# Fitting a nanobody to the helices of ribosomal protein bS20

A helical surface that mixes hydrocarbon side chains with charged and polar ones sets a binder two tasks. It must cover the nonpolar patches closely enough to exclude water, and it must offer partners to the polar groups it buries. The target here, small ribosomal subunit protein bS20 from Thermodesulfobacteriota, presents such a surface beside its C-terminal tail.

Target sequence: MAKRIKSGIKQHRQSLKRRDRNTVVKSDLKSQVKKINTVINSGDLNAAGAVLIETEAKLKKAASKGVISKKTASRKTGRLAKRVHQLSKSASAPAS

Starting nanobody (VHH): EVQLVESGGGLVQAGGSLRLSCVASGITLKNNYTAWYRQPPGNERDWVATIRNDMIDYADSVKGRFTVSRDNAKNTLYLQMNSLEPEDTATYYCWDFYNSIWGQGTLVTVSS

Computed backbone of the complex, before any changes:
């Protein structure tokens, strides 16, 4: 009697875990993008920089996991960074 | 304690040069997201230049005259200011976007 079914079960279980992880990562990215958009629209430079850096880290991590492409992560990062940069150019004296 | 300390300001004649330094302590400038601002006498702080991993940008009034650089080993941001004009007179501040902190400022006075 061959005991070969363990390989198939392991592959199926790993596929389900990967799908769940991708869903969590995508949901987290959606939440984070909403957060940075809110901060930018409110004009809060104090929060915008920190939230931008956090958002970039999450995009890079998602790309390293294959959830989004490296091109997508780079393009989204660049667009968000440009928006925060424009906010920073108009700010005269954010509170420390 | 997290601190940014600007230095290198002083009195200089028009056409002269200065190099400002911003030394970070308690943090590392590894995020590469810092900026220079300046506050002319009686006015609000104006943006001067930003350095970020994927860009360096300058205000139009300083392009070609000012250069930003960073020395990670010394945890220091620099602003090289050439061809200084009286309108460049201001207190210069560095800003760290990650920690949302300012330095105390360094005064630059450009005389004609």
């Amino acid at each position: 009697m061959a005991k070969r079914i363990k390989s198939g079960i392991k592959q199926h279980r790993q596929s389900l875990k990967r799908r769940d992880r991708n869903t969590v990562v995508k949901s987290d990215l959606k939440s984070q993008v909403k957060k940075i958009n809110t901060v930018i629209n409110s004009g809060d430079l104090n929060a915008a920089g920190a939230v931008l850096i956090e958002t970039e880290a999450k995009l890079k991590k998602a790309a390293s996991k294959g959830v989004i492409s490296k091109k997508t992560a780079s393009r989204k990062t660049g667009r968000l960074a440009k928006r925060v940069h424009q906010l920073s150019k108009s700010a005269s004296a954010p509170a420390s | 304690e997290v601190q940014l300390v600007e230095s290198g300001g002083g009195l200089v004649q028009a056409g002269g040069s200065l190099r400002l330094s911003c030394v970070a302590s308690g943090i590392t400038l590894k995020n590469n997201y810092t900026a220079w601002y300046r506050q002319p006498p009686g006015n609000e702080r104006d943006w001067v230049a930003t350095i970020r991993n994927d860009m360096i940008d300058y205000a139009d009034s300083v392009k070609g005259r000012f250069t930003v650089s960073r020395d990670n080993a010394k945890n220091t941001l620099y602003l090289q200011m050439n061809s200084l004009e009286p309108e460049d007179t201001a207190t210069y501040y560095c800003w760290d976007f990650y920690n949302s902190i300012w330095g105390q400022g360094t005064l630059v006075t450009v005389s004609s």

All structures and effects described here come from computational prediction, not measurement, and real binding may differ. Residues are numbered sequentially along each chain, not by an antibody scheme. Every replacement is in the binder, and each variant is compared with its parent, the best design so far.

## 1. F97Y

In CDR3 of the binder, Phe97 rests against target Leu45, Gly49 and Ser88. F97Y adds a hydroxyl to its ring.

Predicted binding is greatly reduced, and the variant cannot be placed reliably on the target. A plausible reason is that the hydroxyl lacks room or a hydrogen-bond partner in this largely nonpolar spot.

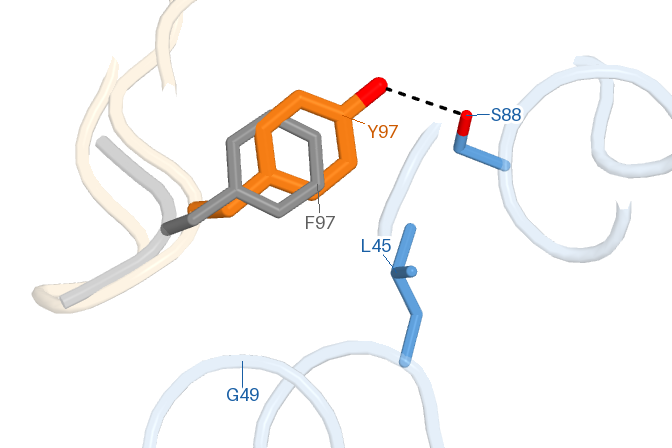
F97Y beside target Leu45, Gly49 and Ser88, with the old side chain in gray, the new one in orange and target residues in blue. The close-ups each come from a single predicted structure, whose polar contacts are dashed; only those that persist from model to model count as bonds in the text.

## 2. Y33V + Y98F

Binder Tyr33, in CDR1, touches target Leu52 and Ile53, while Tyr98 in CDR3 also meets Ile53. The first becomes a small, branched valine, and the second loses its hydroxyl.

This variant ranks far lower than the parent. No dependable binding geometry emerges, and the effects of the two replacements cannot be separated.

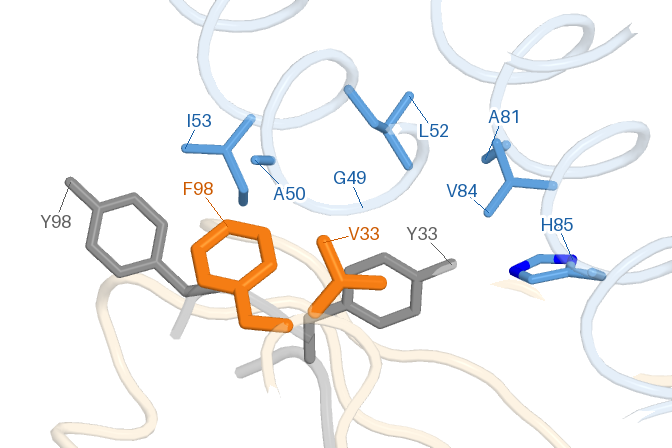
Y33V + Y98F among target residues including Leu52, Ile53, Ala81 and Val84.

## 3. Y33S

Y33S alone trades the binder ring that lies against target Leu52 and Ile53 for a short polar side chain.

The predicted effect is strongly negative, and the arrangement of the complex becomes uncertain. Serine keeps a hydroxyl but probably cannot reach the nonpolar surface that the ring covers.

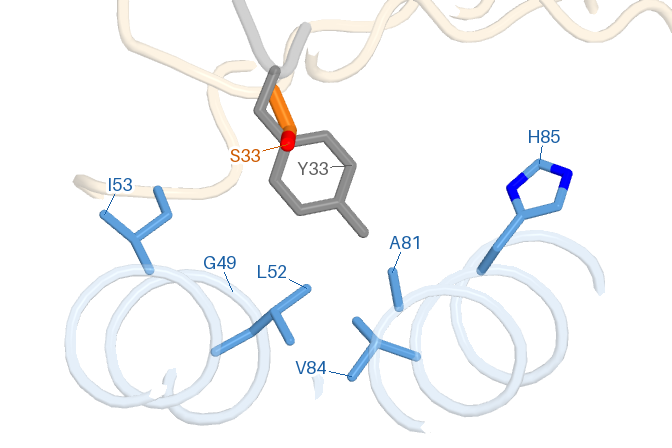
Y33S, overlaid on the parent's pose, near target Leu52, Ile53, Ala81 and Val84.

## 4. M55I + S100A

Binder Met55, in CDR2, leans on target His85, and Ser100 in CDR3 hydrogen-bonds to the backbone of target Asn46. M55I introduces a branch near the main chain, and S100A removes a hydroxyl.

Together they are expected to reduce affinity sharply. Without a trustworthy model of the complex, neither replacement can be singled out as the cause.

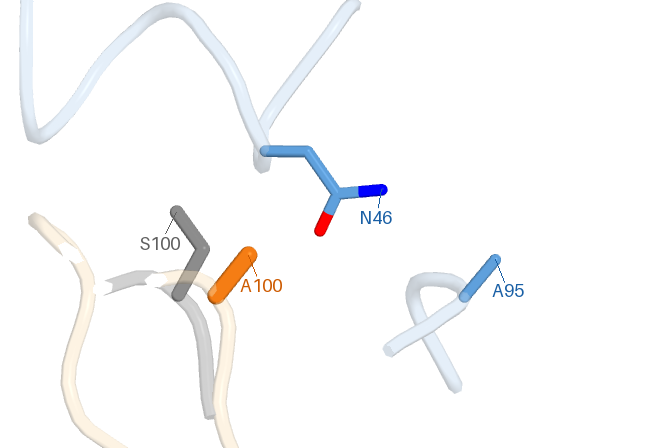
S100A, superimposed on the parent's pose, with target Asn46 and Ala95.

## 5. Y33I

Isoleucine replaces binder Tyr33, offering an aliphatic side chain where the ring meets target Leu52 and Ile53.

The variant ranks much lower, and its position on the target is unresolved. Hydrophobic character alone seems insufficient here, and the reach or flat shape of a ring may matter.

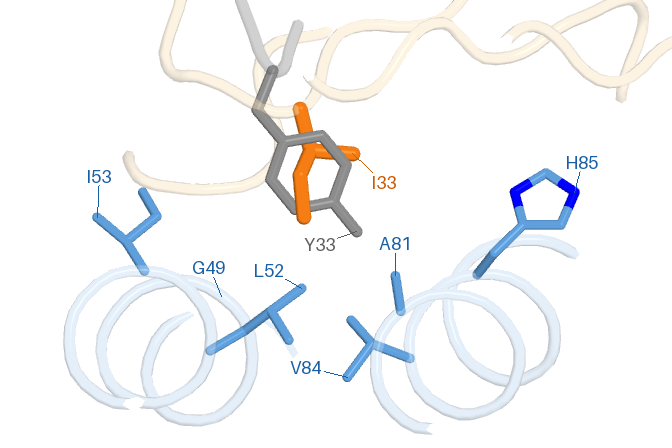
Y33I with target Leu52, Ile53, Ala81, Val84 and His85.

## 6. D57G + Y98F

Binder Asp57, in CDR2, lies against target His85 and hydrogen-bonds to it. D57G deletes that side chain, while Y98F takes the hydroxyl from the ring touching target Ile53.

Predicted binding is heavily reduced, with no reliable contacts to inspect. A lost hydrogen bond or a looser backbone at glycine could be responsible, but so could Y98F, which is not tested alone.

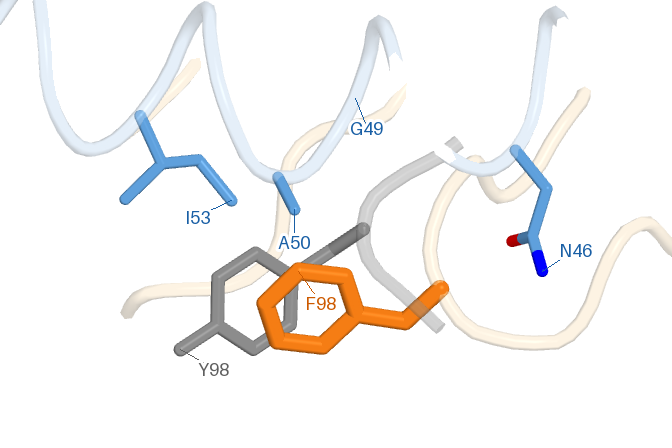
Y98F near target Asn46, Gly49, Ala50 and Ile53.

## 7. M55F

M55F exchanges the binder's flexible methionine, which contacts target His85, for a rigid aromatic ring.

Predicted binding is improved, and this variant becomes the parent. Phe55 keeps the contact with target His85 and extends over Ala81 and Lys82. These residues lie on neighbouring turns of one helix, and a broad ring probably covers them better than a thin chain does. Even lysine offers nonpolar surface along its hydrocarbon stem.

The interface also adjusts elsewhere. Binder Tyr33 now touches target Ala81 and hydrogen-bonds to the backbone of Ala81 and His85. Meanwhile, binder Glu44 loses its hydrogen bond to target Ser92, and binder Phe97 loses touch with target Gly49.

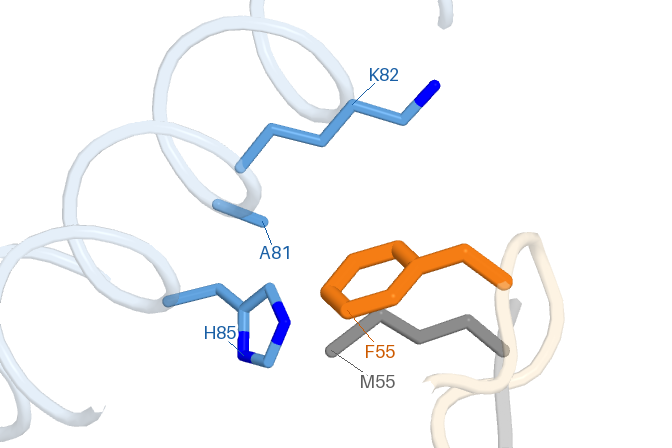
M55F against target Ala81, Lys82 and His85.

## 8. F55L + F97D

In the new parent, binder Phe55 covers target Ala81, Lys82 and His85, and binder Phe97 sits against target Leu45, Val84 and Ser88. The rings become leucine and aspartate, respectively.

A large negative effect is predicted, and no well-defined complex results. Burying a carboxylate beside leucine and valine is usually costly, which makes F97D a suspect, though F55L may contribute.

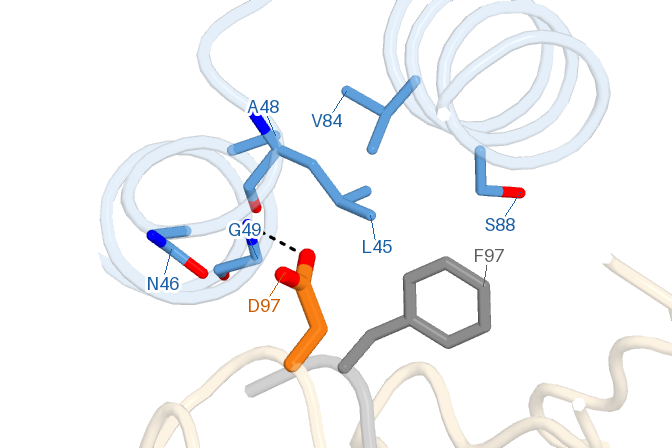
F97D among target residues including Leu45, Gly49, Val84 and Ser88.

## 9. D57E + Y98D

In this parent, binder Asp57 hydrogen-bonds to target His85 and forms a salt bridge with Lys89. Binder Tyr98 contacts target Leu52, Ile53 and Glu56, hydrogen-bonding to the last. D57E lengthens one acid, and Y98D introduces another.

The pair ranks far below the parent and has no credible placement. Aspartate at 98 might repel target Glu56 and leave the nonpolar patch uncovered, while glutamate at 57 might overshoot its partners.

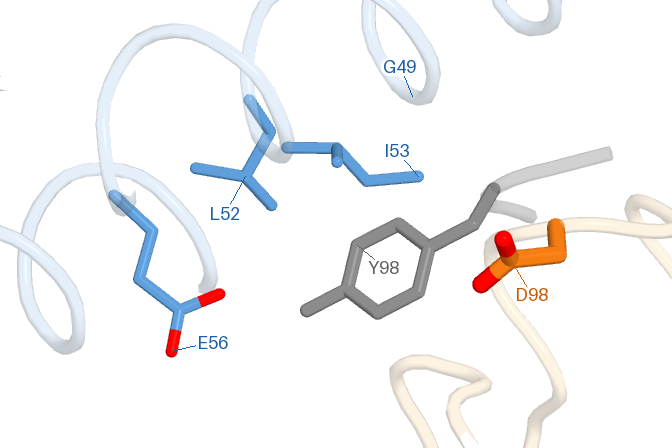
Y98D with target Gly49, Leu52, Ile53 and Glu56.

## 10. F55A + S100D

F55A cuts the binder ring over target Ala81, Lys82 and His85 back to a methyl group. S100D puts a charge where serine touches target Asn46 and hydrogen-bonds to its backbone.

These replacements are expected to reduce affinity greatly, and the binding mode is left undetermined. Lost packing at 55 and an acid poorly accommodated at 100 are both reasonable explanations.

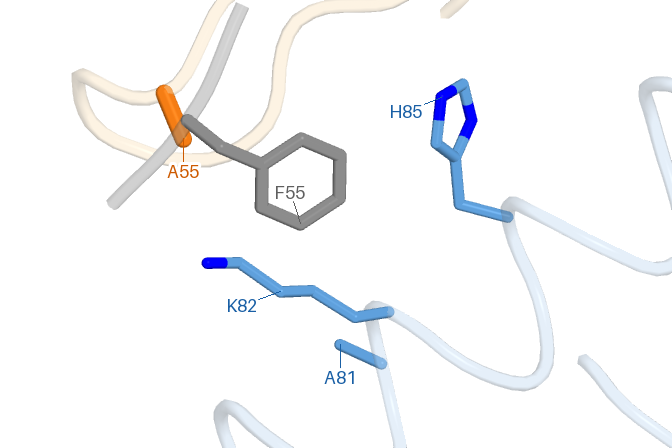
F55A, laid onto the parent's pose, beside target Ala81, Lys82 and His85.

## 11. F55T

Here only binder Phe55 changes, so that a small, polar threonine takes its place by target Ala81, Lys82 and His85.

Predicted binding is much reduced. The new contacts cannot be read with confidence, but this isolated replacement supports the idea that position 55 benefits from a broad nonpolar surface.

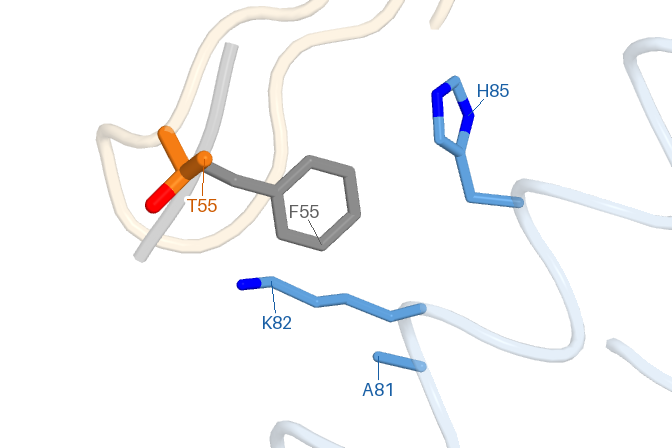
F55T, overlaid on the parent's pose, with target Ala81, Lys82 and His85.

## 12. S100K

Binder Ser100 sits against target Asn46, hydrogen-bonded to its backbone. S100K substitutes a long, positively charged side chain.

The effect on predicted binding is strongly negative, with no convincing fit to the target. Lysine may be too bulky for this close approach, or its charge may be unwelcome.

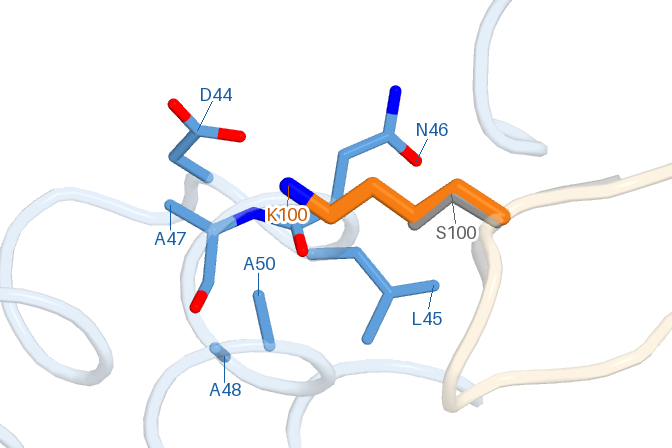
S100K, superimposed on the parent's pose, near target Asp44, Leu45, Asn46 and Ala47.

## 13. S100G

S100G removes the same binder serine's side chain altogether from its place against target Asn46.

This variant ranks far lower. Gly100 only grazes target Asn46, and the hydrogen bond is gone. Reduced contact or a more flexible CDR3 could explain the result, so it does not show that the hydrogen bond itself is essential.

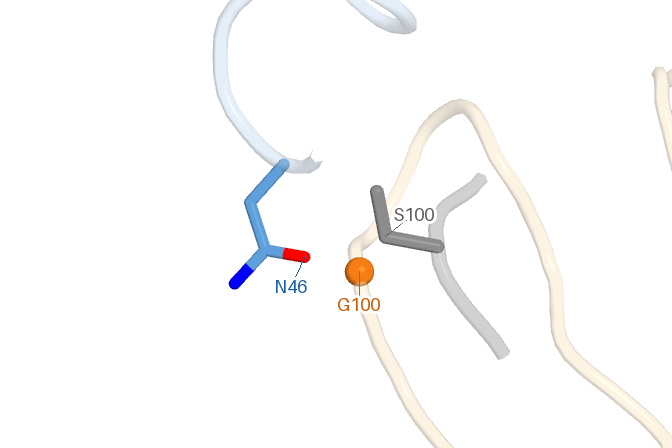
S100G next to target Asn46.

## 14. F55Y + F97M

F55Y adds a hydroxyl to the binder ring on target Ala81, Lys82 and His85. F97M swaps the ring on target Leu45, Val84 and Ser88 for a flexible thioether.

Although both replacements are fairly conservative, predicted binding is severely reduced. The modelled complex is too uncertain to show whether added polarity or altered shape matters more.

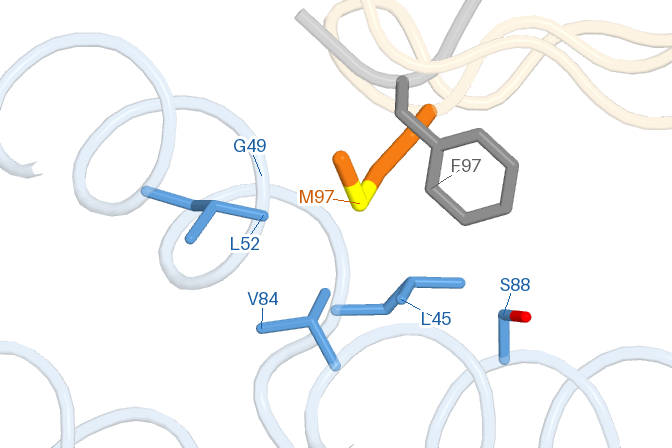
F97M with target Leu45, Gly49, Leu52, Val84 and Ser88.

## 15. Y33W + F97L

Binder Tyr33 contacts target Leu52, Ala81 and Val84 and hydrogen-bonds to the backbone of Ala81 and His85. Y33W enlarges it, while F97L shrinks the side chain facing target Leu45, Val84 and Ser88.

The combination is expected to reduce affinity by a wide margin. Trp33 touches target Leu52, Ala81, Val84 and His85 without the hydrogen bonds. Leu97 meets target Leu45 and Gly49 but no longer reaches Val84 or Ser88. Binder Arg52 and Phe55 also lose contact with target Ala81, as does binder Tyr98 with target Leu52. Perhaps the indole displaces its neighbours while leucine underfills its site, but their shares are unknown.

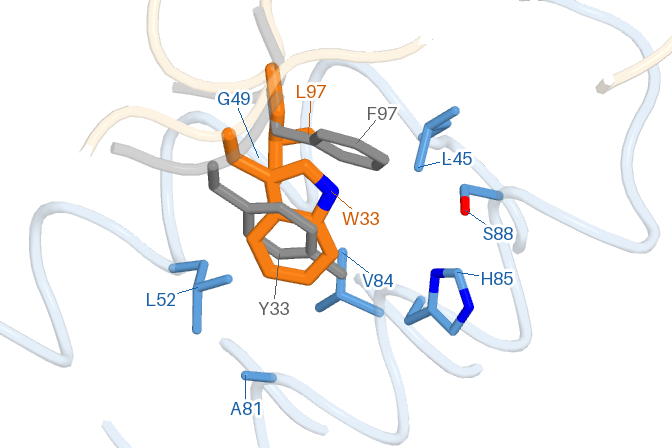
Y33W + F97L among target Leu45, Leu52, Ala81, Val84, His85 and Ser88.

## 16. Y98R + S100G

Arginine replaces binder Tyr98, which lies on target Leu52 and Ile53 and hydrogen-bonds to Glu56. Glycine replaces binder Ser100 at target Asn46.

The variant ranks much lower and has no clear bound orientation. Because S100G is already very unfavourable alone, this says little about arginine at 98.

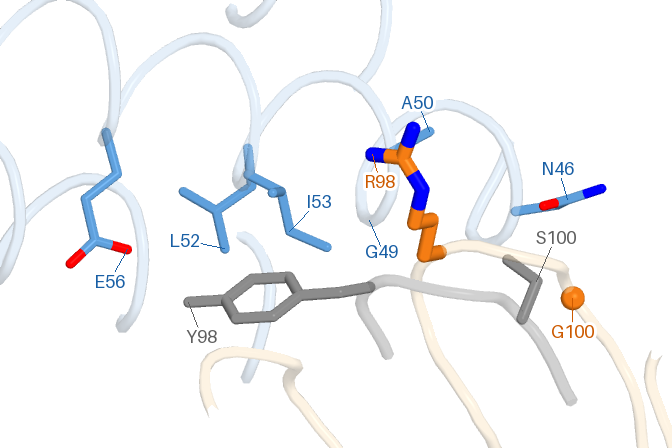
Y98R + S100G near target Asn46, Leu52, Ile53 and Glu56.

## 17. Y33F + S100A

Each replacement removes a hydroxyl from the binder. Tyr33 contacts target Leu52, Ala81 and Val84 and hydrogen-bonds to the backbone of Ala81 and His85. Binder Ser100 touches target Asn46 and bonds to its backbone.

The predicted effect is positive, and both replacements join M55F in the parent. Phe33 lies against target Leu52, Ala81, Val84 and now His85, and Ala100 stays in contact with target Asn46. Neither keeps its hydrogen bonds to the target.

A hydroxyl must shed water to enter an interface, and its new bonds may not repay that cost. Preserving shape while removing polarity could therefore help, although neither replacement can be credited separately. The result also suggests that M55I was the difficulty in variant 4, though the background differs.

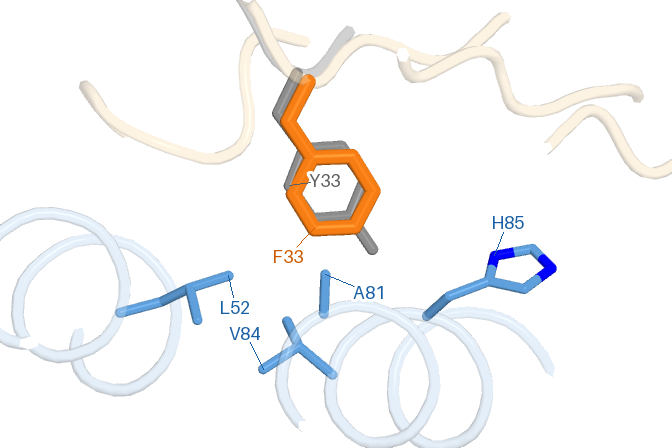
Y33F against target Leu52, Ala81, Val84 and His85.

## 18. R52I + D57N

Binder Arg52, in CDR2, forms a salt bridge with target Glu56 and touches Ala81. Binder Asp57 pairs with target Lys89 and hydrogen-bonds to His85. R52I + D57N removes both charges.

Predicted binding is drastically reduced, leaving no reliable picture of the complex. Neither new side chain can form a salt bridge, which is a likely reason, but the importance of each bridge is unresolved.

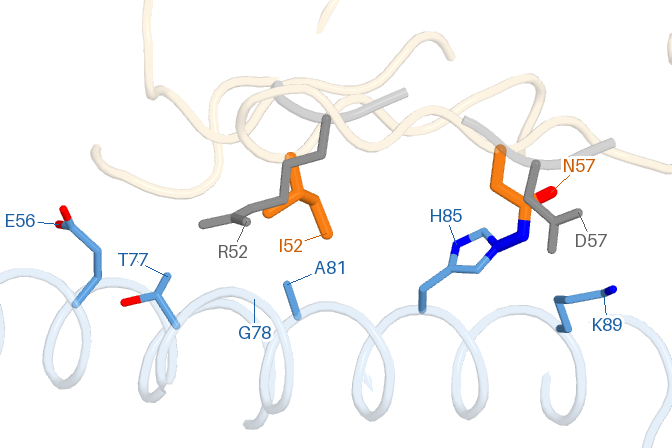
R52I + D57N with target residues including Glu56, Ala81, His85 and Lys89.

## What this target asks of a binder

The best design is variant 17, carrying Y33F + M55F + S100A. It ranks far higher than the starting nanobody, and its interface is predicted with moderate confidence.

Final sequence: EVQLVESGGGLVQAGGSLRLSCVASGITLKNNFTAWYRQPPGNERDWVATIRNDFIDYADSVKGRFTVSRDNAKNTLYLQMNSLEPEDTATYYCWDFYNAIWGQGTLVTVSS

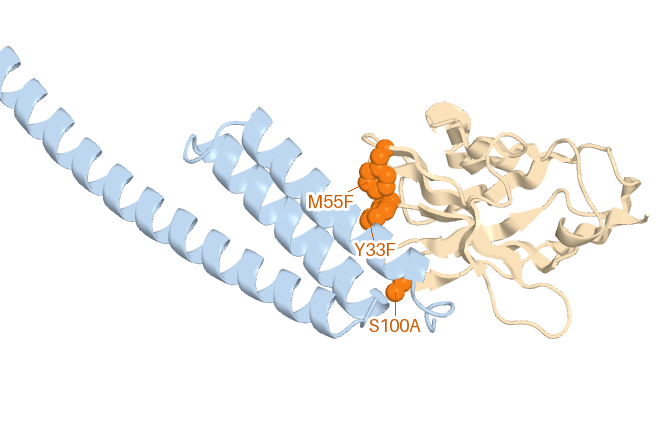
The whole final complex, with the target in pale blue, the binder in pale orange and the side chains from Y33F + M55F + S100A as orange spheres.

The predictions favor phenyl rings at binder positions 33, 55 and 97. Phe33 covers target Leu52, Ala81, Val84 and His85, Phe55 spans target Ala81, Lys82 and His85, and Phe97 fits against target Leu45, Val84 and Ser88. At binder position 100, they favor a small, uncharged side chain beside target Asn46, with alanine in the best design.

Around this core, the favored design keeps binder Tyr98 on target Leu52, Ile53 and Glu56, together with complementary charges: Arg52 for target Glu56, and Asp57 for target Lys89. These positions change only in paired replacements, so their individual requirements are less certain. Binder Trp47 meets target His85 and Lys89, and binder Tyr37, Arg45, Trp95 and Trp102 engage the target's tail around Ala93 and Pro94, but none of these is varied.

The predictions argue most directly against serine or isoleucine at binder position 33, threonine at 55, an added hydroxyl at 97, and lysine or glycine at 100. Paired replacements also suggest caution with acids facing nonpolar patches, extra bulk at 33, and removal of the salt bridges. Overall, they favor closely fitted nonpolar rings bordered by matching charges.